# A minibinder against a DUF6455 family protein

The starting design is a 91-residue minibinder that lays a β-sheet across a largely helical site on its target, a DUF6455 family protein from Rhodobacterales.

Target sequence: MSSNILHLGDPVTHFWMTRAVARIMGVNLSDAMAEGALSAKAYSDMVTTCRKCPLVAECQHWLATEAVPQNAAFEGCPNRCTLERLQ

Starting binder sequence: NNLSKDERIEIRDLFLSVYVEMKRLGGPDGTTITVTVEFKSGREFVLHIFFDDGDVYMLLYDEDDEMVAFLMSDGSVYIFDAELDDFVRVN

Predicted structure:
């Protein structure tokens, strides 16, 4: 059921999804921050970007797929470029 | 998302105390807790706590639905600093 009002996706759901997509792509966001490869602002921005994504169901299906290739990217992920840079 | 000095202290103290309790209690992965917190300034913030992969995470959003603080699984706390336009680790 689509919403009749504009709002961003749930913060906790998308915080988890952002981290989960990164894990599949071989990226640990906490390590990237500790190493200085990802700023705290950029990390926060990634969560907000994920909350704006219209492809939640597609992303969740992708995350549940056991046969995802090693270091594969979710094609429609709005954080894809950032995550690929961190690979 | 401009935070006063007193609000920043309140956030840090809130995060550290809640983190200690959540680490002691633990919870099943996927468990979430959401609480509205009123600060001394009268501003309301929404605190999200969740457990993932055996770790605790915390997020704080202001009244404009903007993230103003977060806690990483190692217990580090980051609070937004408008002058730097970045989050600053405070512990």
């Amino acid at each position: 059921m689509s919403s009749n009002i504009l709002h961003l996706g749930d913060p906790v759901t998308h915080f988890w999804m952002t981290r989960a997509v990164a894990r599949i792509m071989g990226v640990n966001l906490s390590d990237a921050m500790a190493e200085g490869a990802l700023s705290a602002k950029a990390y926060s921005d990634m969560v907000t970007t994920c909350r704006k994504c219209p492809l939640v169901a597609e992303c969740q299906h992708w995350l549940a797929t056991e046969a995802v290739p090693q270091n594969a990217a979710f094609e429609g992920c709005p954080n894809r470029c950032t995550l690929e840079r961190l690979q | 998302n401009n935070l006063s000095k007193d609000e920043r202290i309140e956030i840090r103290d809130l995060f550290l105390s809640v983190y200690v309790e959540m680490k002691r209690l633990g919870g099943p992965d996927g468990t979430t807790i959401t609480v509205t917190v009123e600060f001394k300034s009268g501003r309301e913030f929404v605190l999200h706590i969740f457990f993932d992969d055996g770790d605790v995470y915390m997020l704080l959003y202001d009244e404009d639905d903007e993230m103003v603080a977060f806690l990483m699984s190692d217990g580090s706390v980051y609070i937004f600093d408008a002058e730097l336009d970045d989050f600053v680790r405070v512990n």

On strands 2 and 3, the binder's His48, Phe50, Tyr57, Leu59 and Tyr61 cover a target patch formed by Pro11, Val12 and Phe15. On strands 4 and 5, its Phe70, Met72 and Tyr78 meet a second patch around the target's Met33, Ala40 and Tyr43. At the edges, binder Asp52 forms a salt bridge with target Arg23, and binder Asp65 with target Arg51.

All structures and changes in binding described here are computed predictions, unconfirmed by measurement. Each trial makes one or more replacements in the binder and is compared with the reference, the best design up to that point.

## The face of the sheet

Trial 1, His48→Ala/Phe70→His/Asp86→Glu, is predicted to be very harmful. Ala48 hardly reaches the target's Val12, His70 gives up the phenylalanine's contacts with target Met33, Ala40 and Tyr43, and Glu86 loses the hydrogen bond to the backbone of target Lys41. New polar contacts elsewhere apparently cannot compensate, although the blame cannot be assigned to any one replacement.

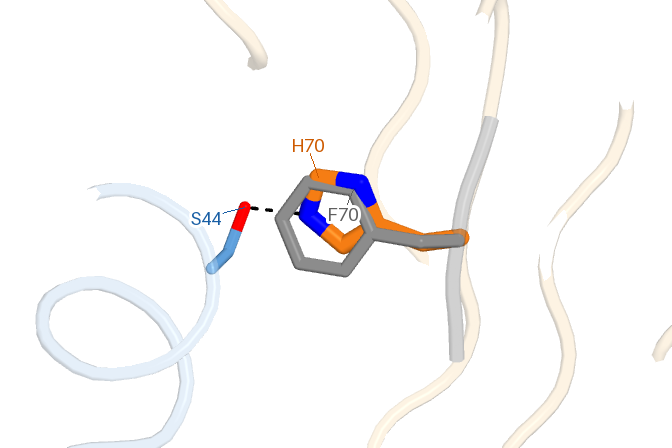
Phe70→His near target Ser44, with the old binder laid onto the new pose, the old side chain in gray, the new one in orange and the target in blue. Each close-up shows one of several predicted models, with close polar atoms joined by dashes; a bond that most other predictions lack is treated as absent in the text.

In trial 2, Phe50→Arg/Phe70→Tyr/Tyr78→Phe, predicted binding is greatly reduced. No reliable bound arrangement emerges, so the new contacts are unknown. The aromatic exchanges move a hydroxyl group within the patch facing target Ala40, while arginine brings a charge to where Phe50 covered target Val12 and Phe15. The charge is the more drastic change, but it is not tested alone.

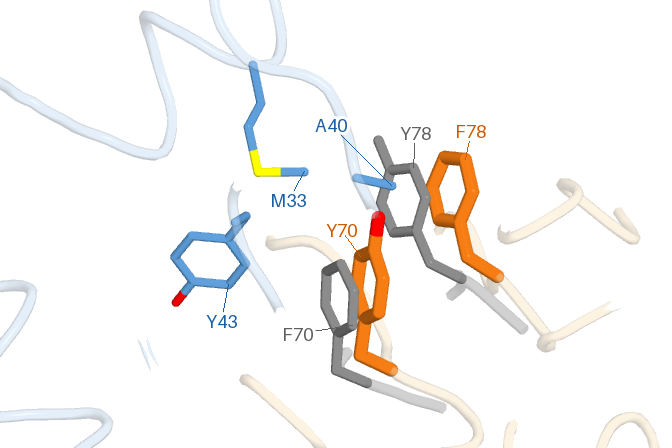
Phe70→Tyr and Tyr78→Phe with target Met33, Ala40 and Tyr43.

Trial 3, Phe50→Arg/Asp65→Gly, comes out far behind in the prediction. The binder again cannot be placed with confidence. Arginine recurs at position 50, which suggests that a charge suits this nonpolar surface poorly. However, glycine also removes the carboxylate that paired with target Arg51, and either loss could matter.

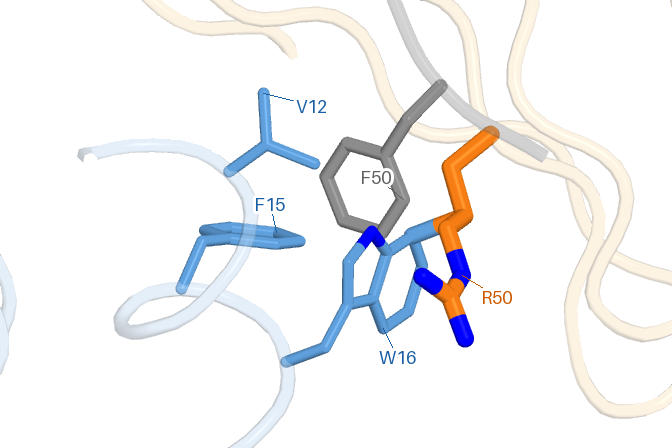
Phe50→Arg with target Val12, Phe15 and Trp16.

## Strands 2 and 3

Trial 4, Phe50→Pro/Asp52→Ala, is expected to reduce affinity. Pro50 still touches the target's Phe15 but no longer its Val12. Ala52 stays against target Trp16, without the hydrogen bond to it or the salt bridge to target Arg23. Proline also lacks the backbone NH used in strand pairing, so the sheet itself may suffer.

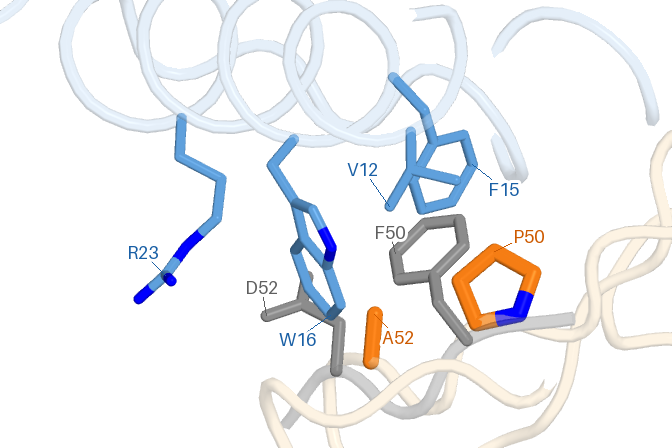
Phe50→Pro and Asp52→Ala with target Val12, Phe15, Trp16 and Arg23.

Trial 5 makes the single replacement Tyr61→Asp, which is predicted to be harmful. The tyrosine lay against target Pro11; the aspartate instead forms a salt bridge with target Arg51. Binder Asp65 loses its own bridge to that arginine, and contacts with target Lys41 also disappear. In effect, the design seems to give up ring packing for an ion pair it already had.

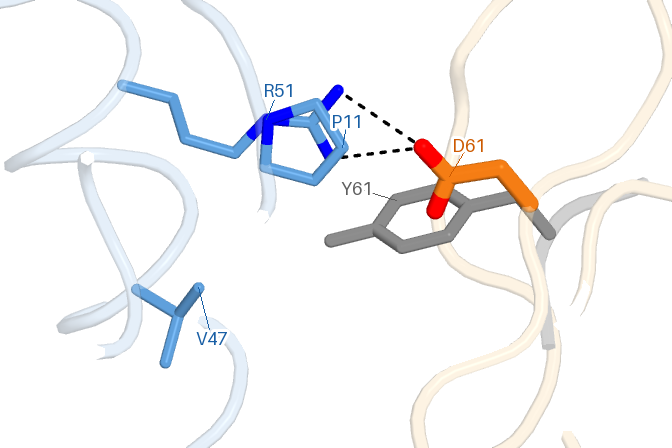
Tyr61→Asp with target Pro11, Val47 and Arg51.

With Phe50→Trp in trial 6, predicted binding is reduced. Tryptophan keeps the contacts with target Val12 and Phe15, but binder Tyr57 loses its hydrogen bond to target Arg19, and binder Met72 parts from target Tyr43. The larger ring may disturb the seating of the sheet, so aromatic character alone appears insufficient here.

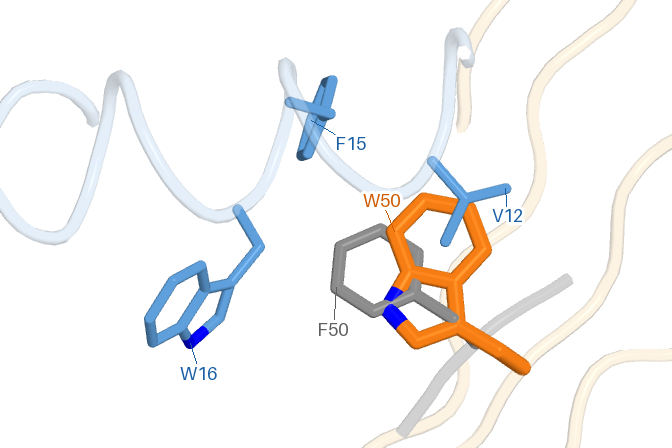
Phe50→Trp with target Val12, Phe15 and Trp16.

## The rim of the interface

Trial 7, Tyr57→Val/Asp86→His, is expected to enhance affinity. Valine keeps the contact with target Phe15 but releases target Arg19, which now forms a salt bridge with binder Asp55. Binder Thr32 gains a hydrogen bond to target Trp16. His86 finds no lasting partner, and the binder's contacts with target Lys41 fall away. The rearrangement around Arg19 may outweigh these losses, though the replacements cannot be judged separately. Both are carried into the new reference.

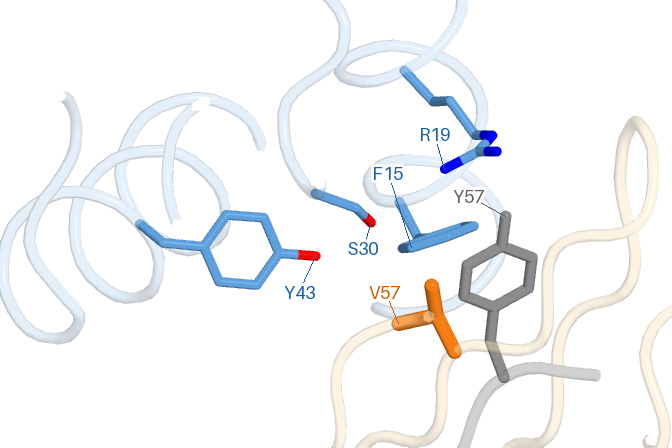
Tyr57→Val with target Phe15, Arg19, Ser30 and Tyr43.

Trial 8, Asp53→Gln/Asp65→Met, is predicted to be strongly harmful. The model gives no dependable placement of the binder. Asp53 had no persistent target contact, whereas Asp65 paired with target Arg51, making the latter the more obvious loss. Both replacements also remove negative charge from a binder facing an arginine-rich site.

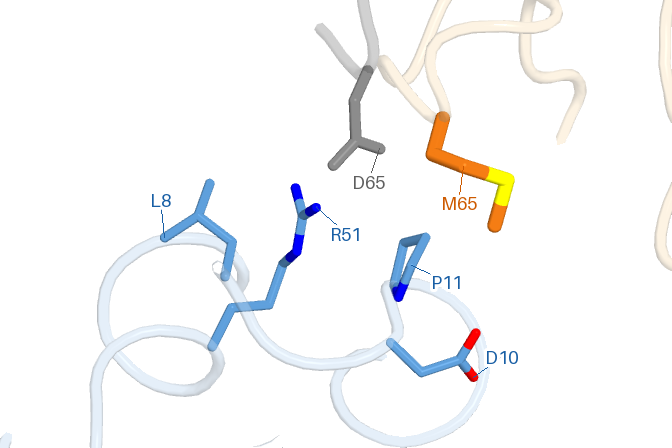
Asp65→Met with target Leu8, Asp10, Pro11 and Arg51.

In trial 9, Tyr61→Phe/Met72→Lys, the design falls far behind in the prediction. The binder shifts on the target, and Phe61 meets target Phe15 instead of Pro11. Lys72 stays beside target Ser30 and forms a salt bridge with target Asp31, but abandons the methionine's contacts with target Met33 and Tyr43. Binder Phe50 also leaves target Val12. The new ion pair seems poor compensation for the disrupted packing.

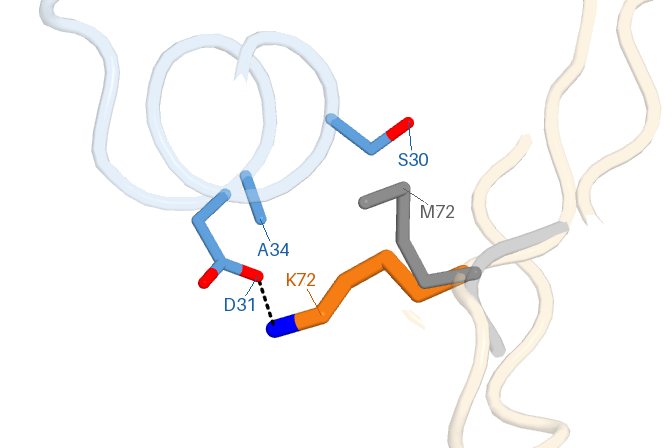
Met72→Lys with target Ser30, Asp31 and Ala34, the old binder laid onto the new pose.

Trial 10, Phe87→Ile, is expected to reduce affinity sharply. The phenylalanine rested against target Ser44, while isoleucine touches target Ala40. Across the interface, the binder loses the Thr32 hydrogen bond to target Trp16 and the Asp55 bridge to target Arg19. A flat ring may seat this edge better than a branched side chain, but the local contacts hardly explain so large an effect.

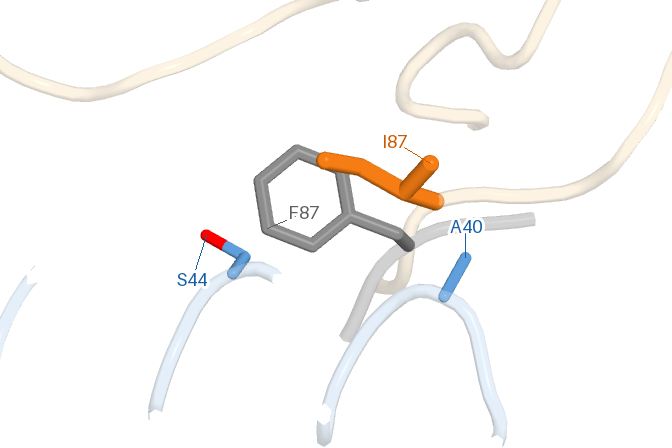
Phe87→Ile with target Ala40 and Ser44.

## Around the target's Trp16 and Arg19

For trial 11, Thr32→Met/Asp55→Glu, predicted binding is much reduced. Met32 lies against target Val12 and Trp16 but cannot keep the threonine's hydrogen bond to the indole. Glu55 retains the bridge to target Arg19 and adds a hydrogen bond to target Asn28, yet its longer reach brings it close to target Asp31. Repulsion between these carboxylates and the lost hydrogen bond are both plausible costs.

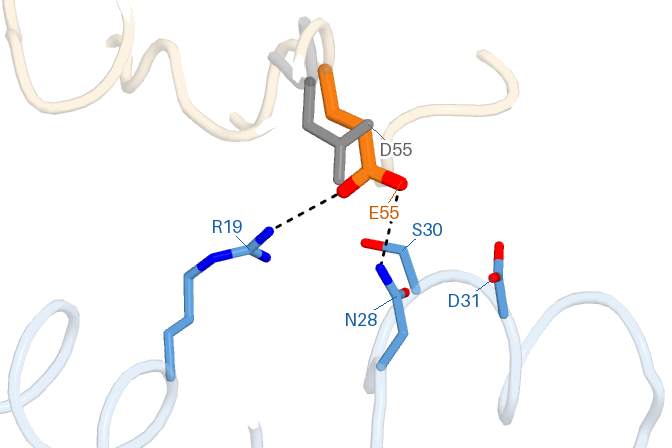
Asp55→Glu with target Arg19, Asn28, Ser30 and Asp31.

Trial 12, Thr32→Ser/Val57→Phe/Phe87→His, comes out ahead in the prediction. Phe57 spans target Phe15 and Arg19, where valine reached only the former; an aromatic ring suits both a neighboring ring and the flat end of an arginine. His87 keeps a planar side chain at target Ser44 and hydrogen-bonds to it. Ser32 only grazes target Val12 and Trp16, and binder Asp55 loses its salt bridge. The gain belongs to the three replacements together, and all enter the reference.

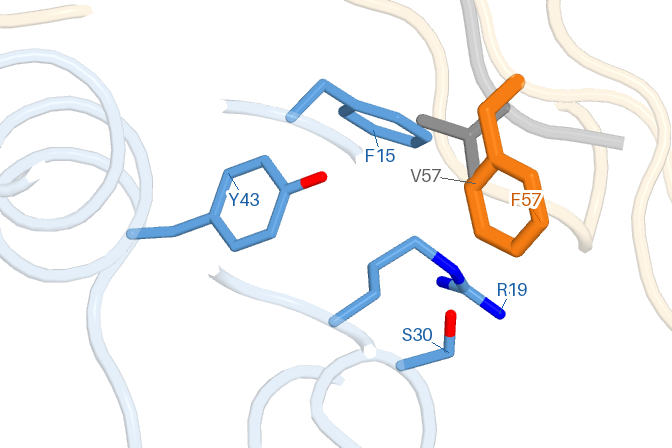
Val57→Phe with target Phe15, Arg19, Ser30 and Tyr43.

Trial 13, Asp52→Glu/Asp65→Asn/Ser73→Pro, is predicted to do considerable harm. Glu52 preserves the aspartate's contact with target Trp16 and its bridges to target Arg19 and Arg23. Asn65, however, offers target Arg51 only a neutral hydrogen bond, and Pro73 touches target Ser30 without the hydrogen bond that serine made. Binder Met67 and Met72 also lose packing, so several modest losses may be adding up.

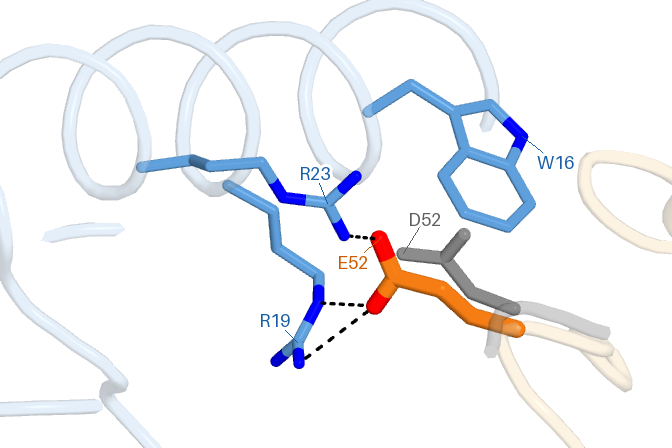
Asp52→Glu with target Trp16, Arg19 and Arg23.

In trial 14, Phe51→Leu, predicted binding is improved. Neither side chain makes more than glancing contact with target Trp16, although binder Ser32 now hydrogen-bonds to that residue. Because neighboring side chains in a strand point opposite ways, position 51 probably faces away from the site and acts through the binder's own packing. Direct contacts do not explain the gain. Leu51 is retained in the new reference.

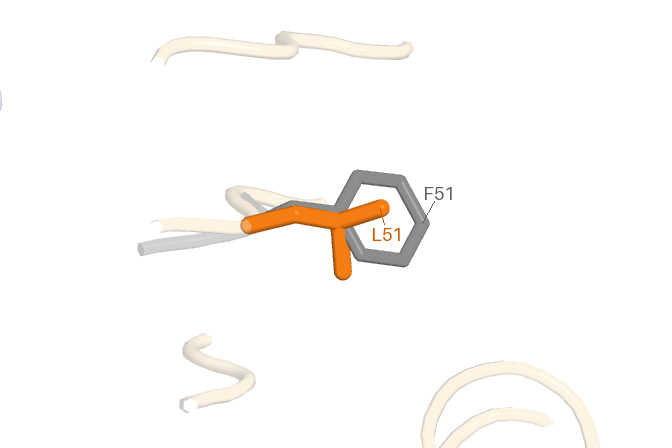
Phe51→Leu, with no target residue close enough to be drawn.

## The nonpolar patches

Trial 15, Phe50→Tyr/Tyr61→Gln/Met67→His, is expected to reduce affinity severely. The bound geometry becomes too uncertain to read. In the reference, Phe50 covers target Val12, Phe15 and Trp16, Tyr61 covers target Pro11, and Met67 lies along target Ser44 and Val47. Each replacement adds polarity against a mostly nonpolar surface, a likely collective cause.

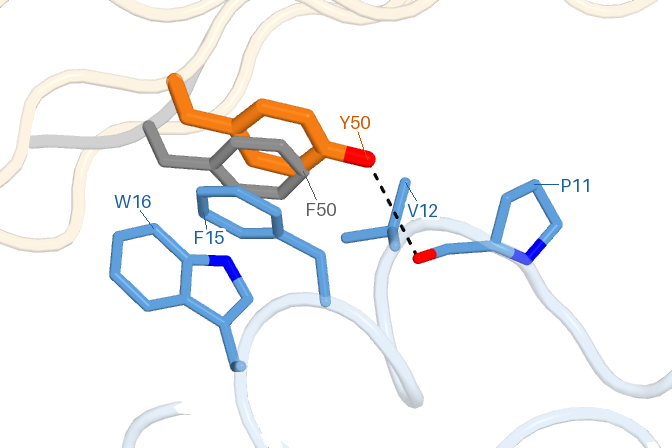
Phe50→Tyr with target Pro11, Val12, Phe15 and Trp16.

Trial 16, Met72→Phe, comes out behind in the prediction. The ring keeps the methionine's contacts with target Ser30, Met33 and Tyr43 and also reaches target Leu29. However, the binder's Phe70 and Tyr78 both lose contact with target Met33. A rigid ring probably crowds its neighbors where flexible methionine fits between them.

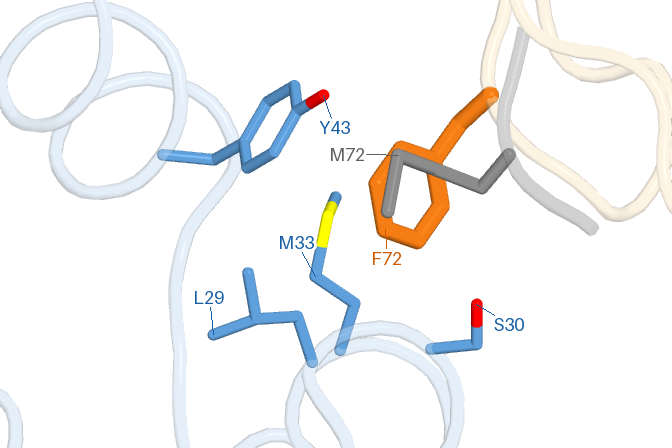
Met72→Phe with target Leu29, Ser30, Met33 and Tyr43.

Trial 17 tests Phe70→His alone, and predicted binding drops steeply. Histidine still touches target Tyr43 but loses target Met33 and Ala40. The smaller, more polar ring seems unable to fill this hydrophobic patch. The same replacement may therefore account for much of the result in trial 1.

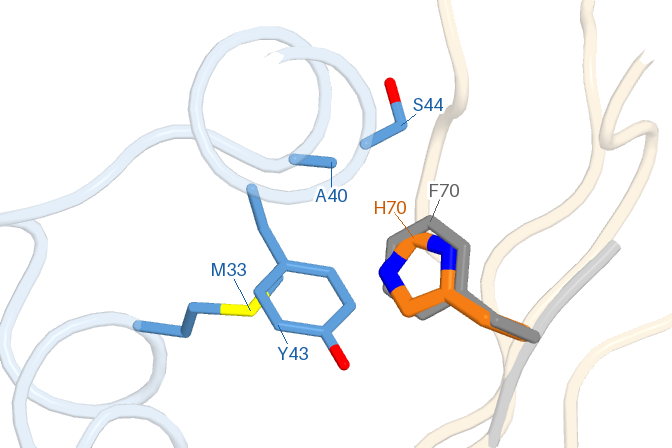
Phe70→His with target Met33, Ala40, Tyr43 and Ser44.

Trial 18, Tyr78→Ser, is predicted to be harmful. Tyrosine covered target Met33 and Ala40, whereas serine scarcely reaches the alanine. Binder Met72 and Phe80 pick up other contacts, but binder Phe70 loses target Met33. The large ring thus appears both to cover the patch and to support its neighbors.

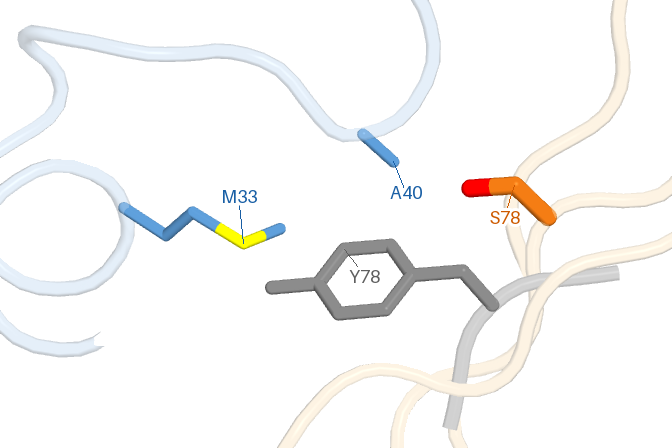
Tyr78→Ser with target Met33 and Ala40.

## The resulting design

The best design overall comes from trial 14 and differs from the start by Thr32→Ser/Phe51→Leu/Tyr57→Phe/Asp86→His/Phe87→His. It comes out far ahead of the starting design in the prediction, with a confidently modelled interface. In this model, binder His86 rests against target Lys41, while the His87 hydrogen bond seen in trial 12 is not among the contacts.

Final binder sequence: NNLSKDERIEIRDLFLSVYVEMKRLGGPDGTSITVTVEFKSGREFVLHIFLDDGDVFMLLYDEDDEMVAFLMSDGSVYIFDAELDHHVRVN

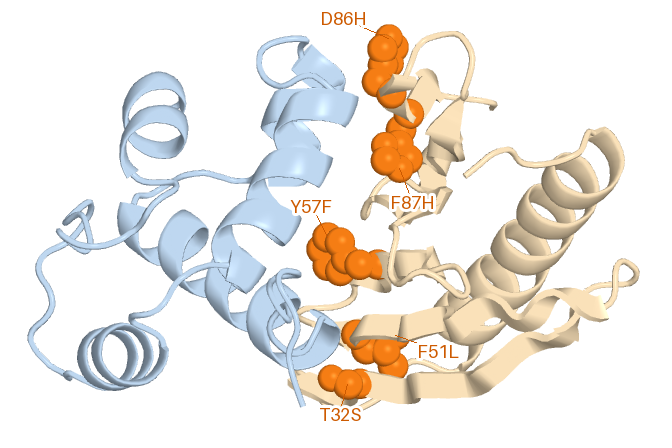
The whole final complex, with the target in pale blue, the binder in pale orange and side chains that differ from the start as orange spheres.

## What this target wants from a binder

The predictions favor closely fitted cover of two nonpolar patches. Over the target's Pro11, Val12 and Phe15, the binder keeps Phe50 and Tyr61, supported by His48, Leu59 and Phe57. Over the target's Met33, Ala40 and Tyr43, it does best with phenylalanine at 70, flexible methionine at 72 and a large ring at 78. Binder Met67 extends this cover to target Val47.

At the rim, the favored designs place carboxylates at binder positions 52 and 65, facing target Arg19 and Arg23 on one side and Arg51 on the other. Small hydroxyl side chains at 32 and 73 hydrogen-bond to target Trp16 and Ser30, and a planar ring seems to suit position 87. These rim preferences are less certain, since most were tested only in combination. Leucine is favored over phenylalanine at 51, probably indirectly.

The predictions argue against extra bulk at 50 or 72, small or more polar substitutes for the rings at 61, 70 and 78, and isoleucine at 87. They also suggest keeping acidic side chains away from target Asp31, and avoiding new salt bridges that come at the expense of nonpolar packing.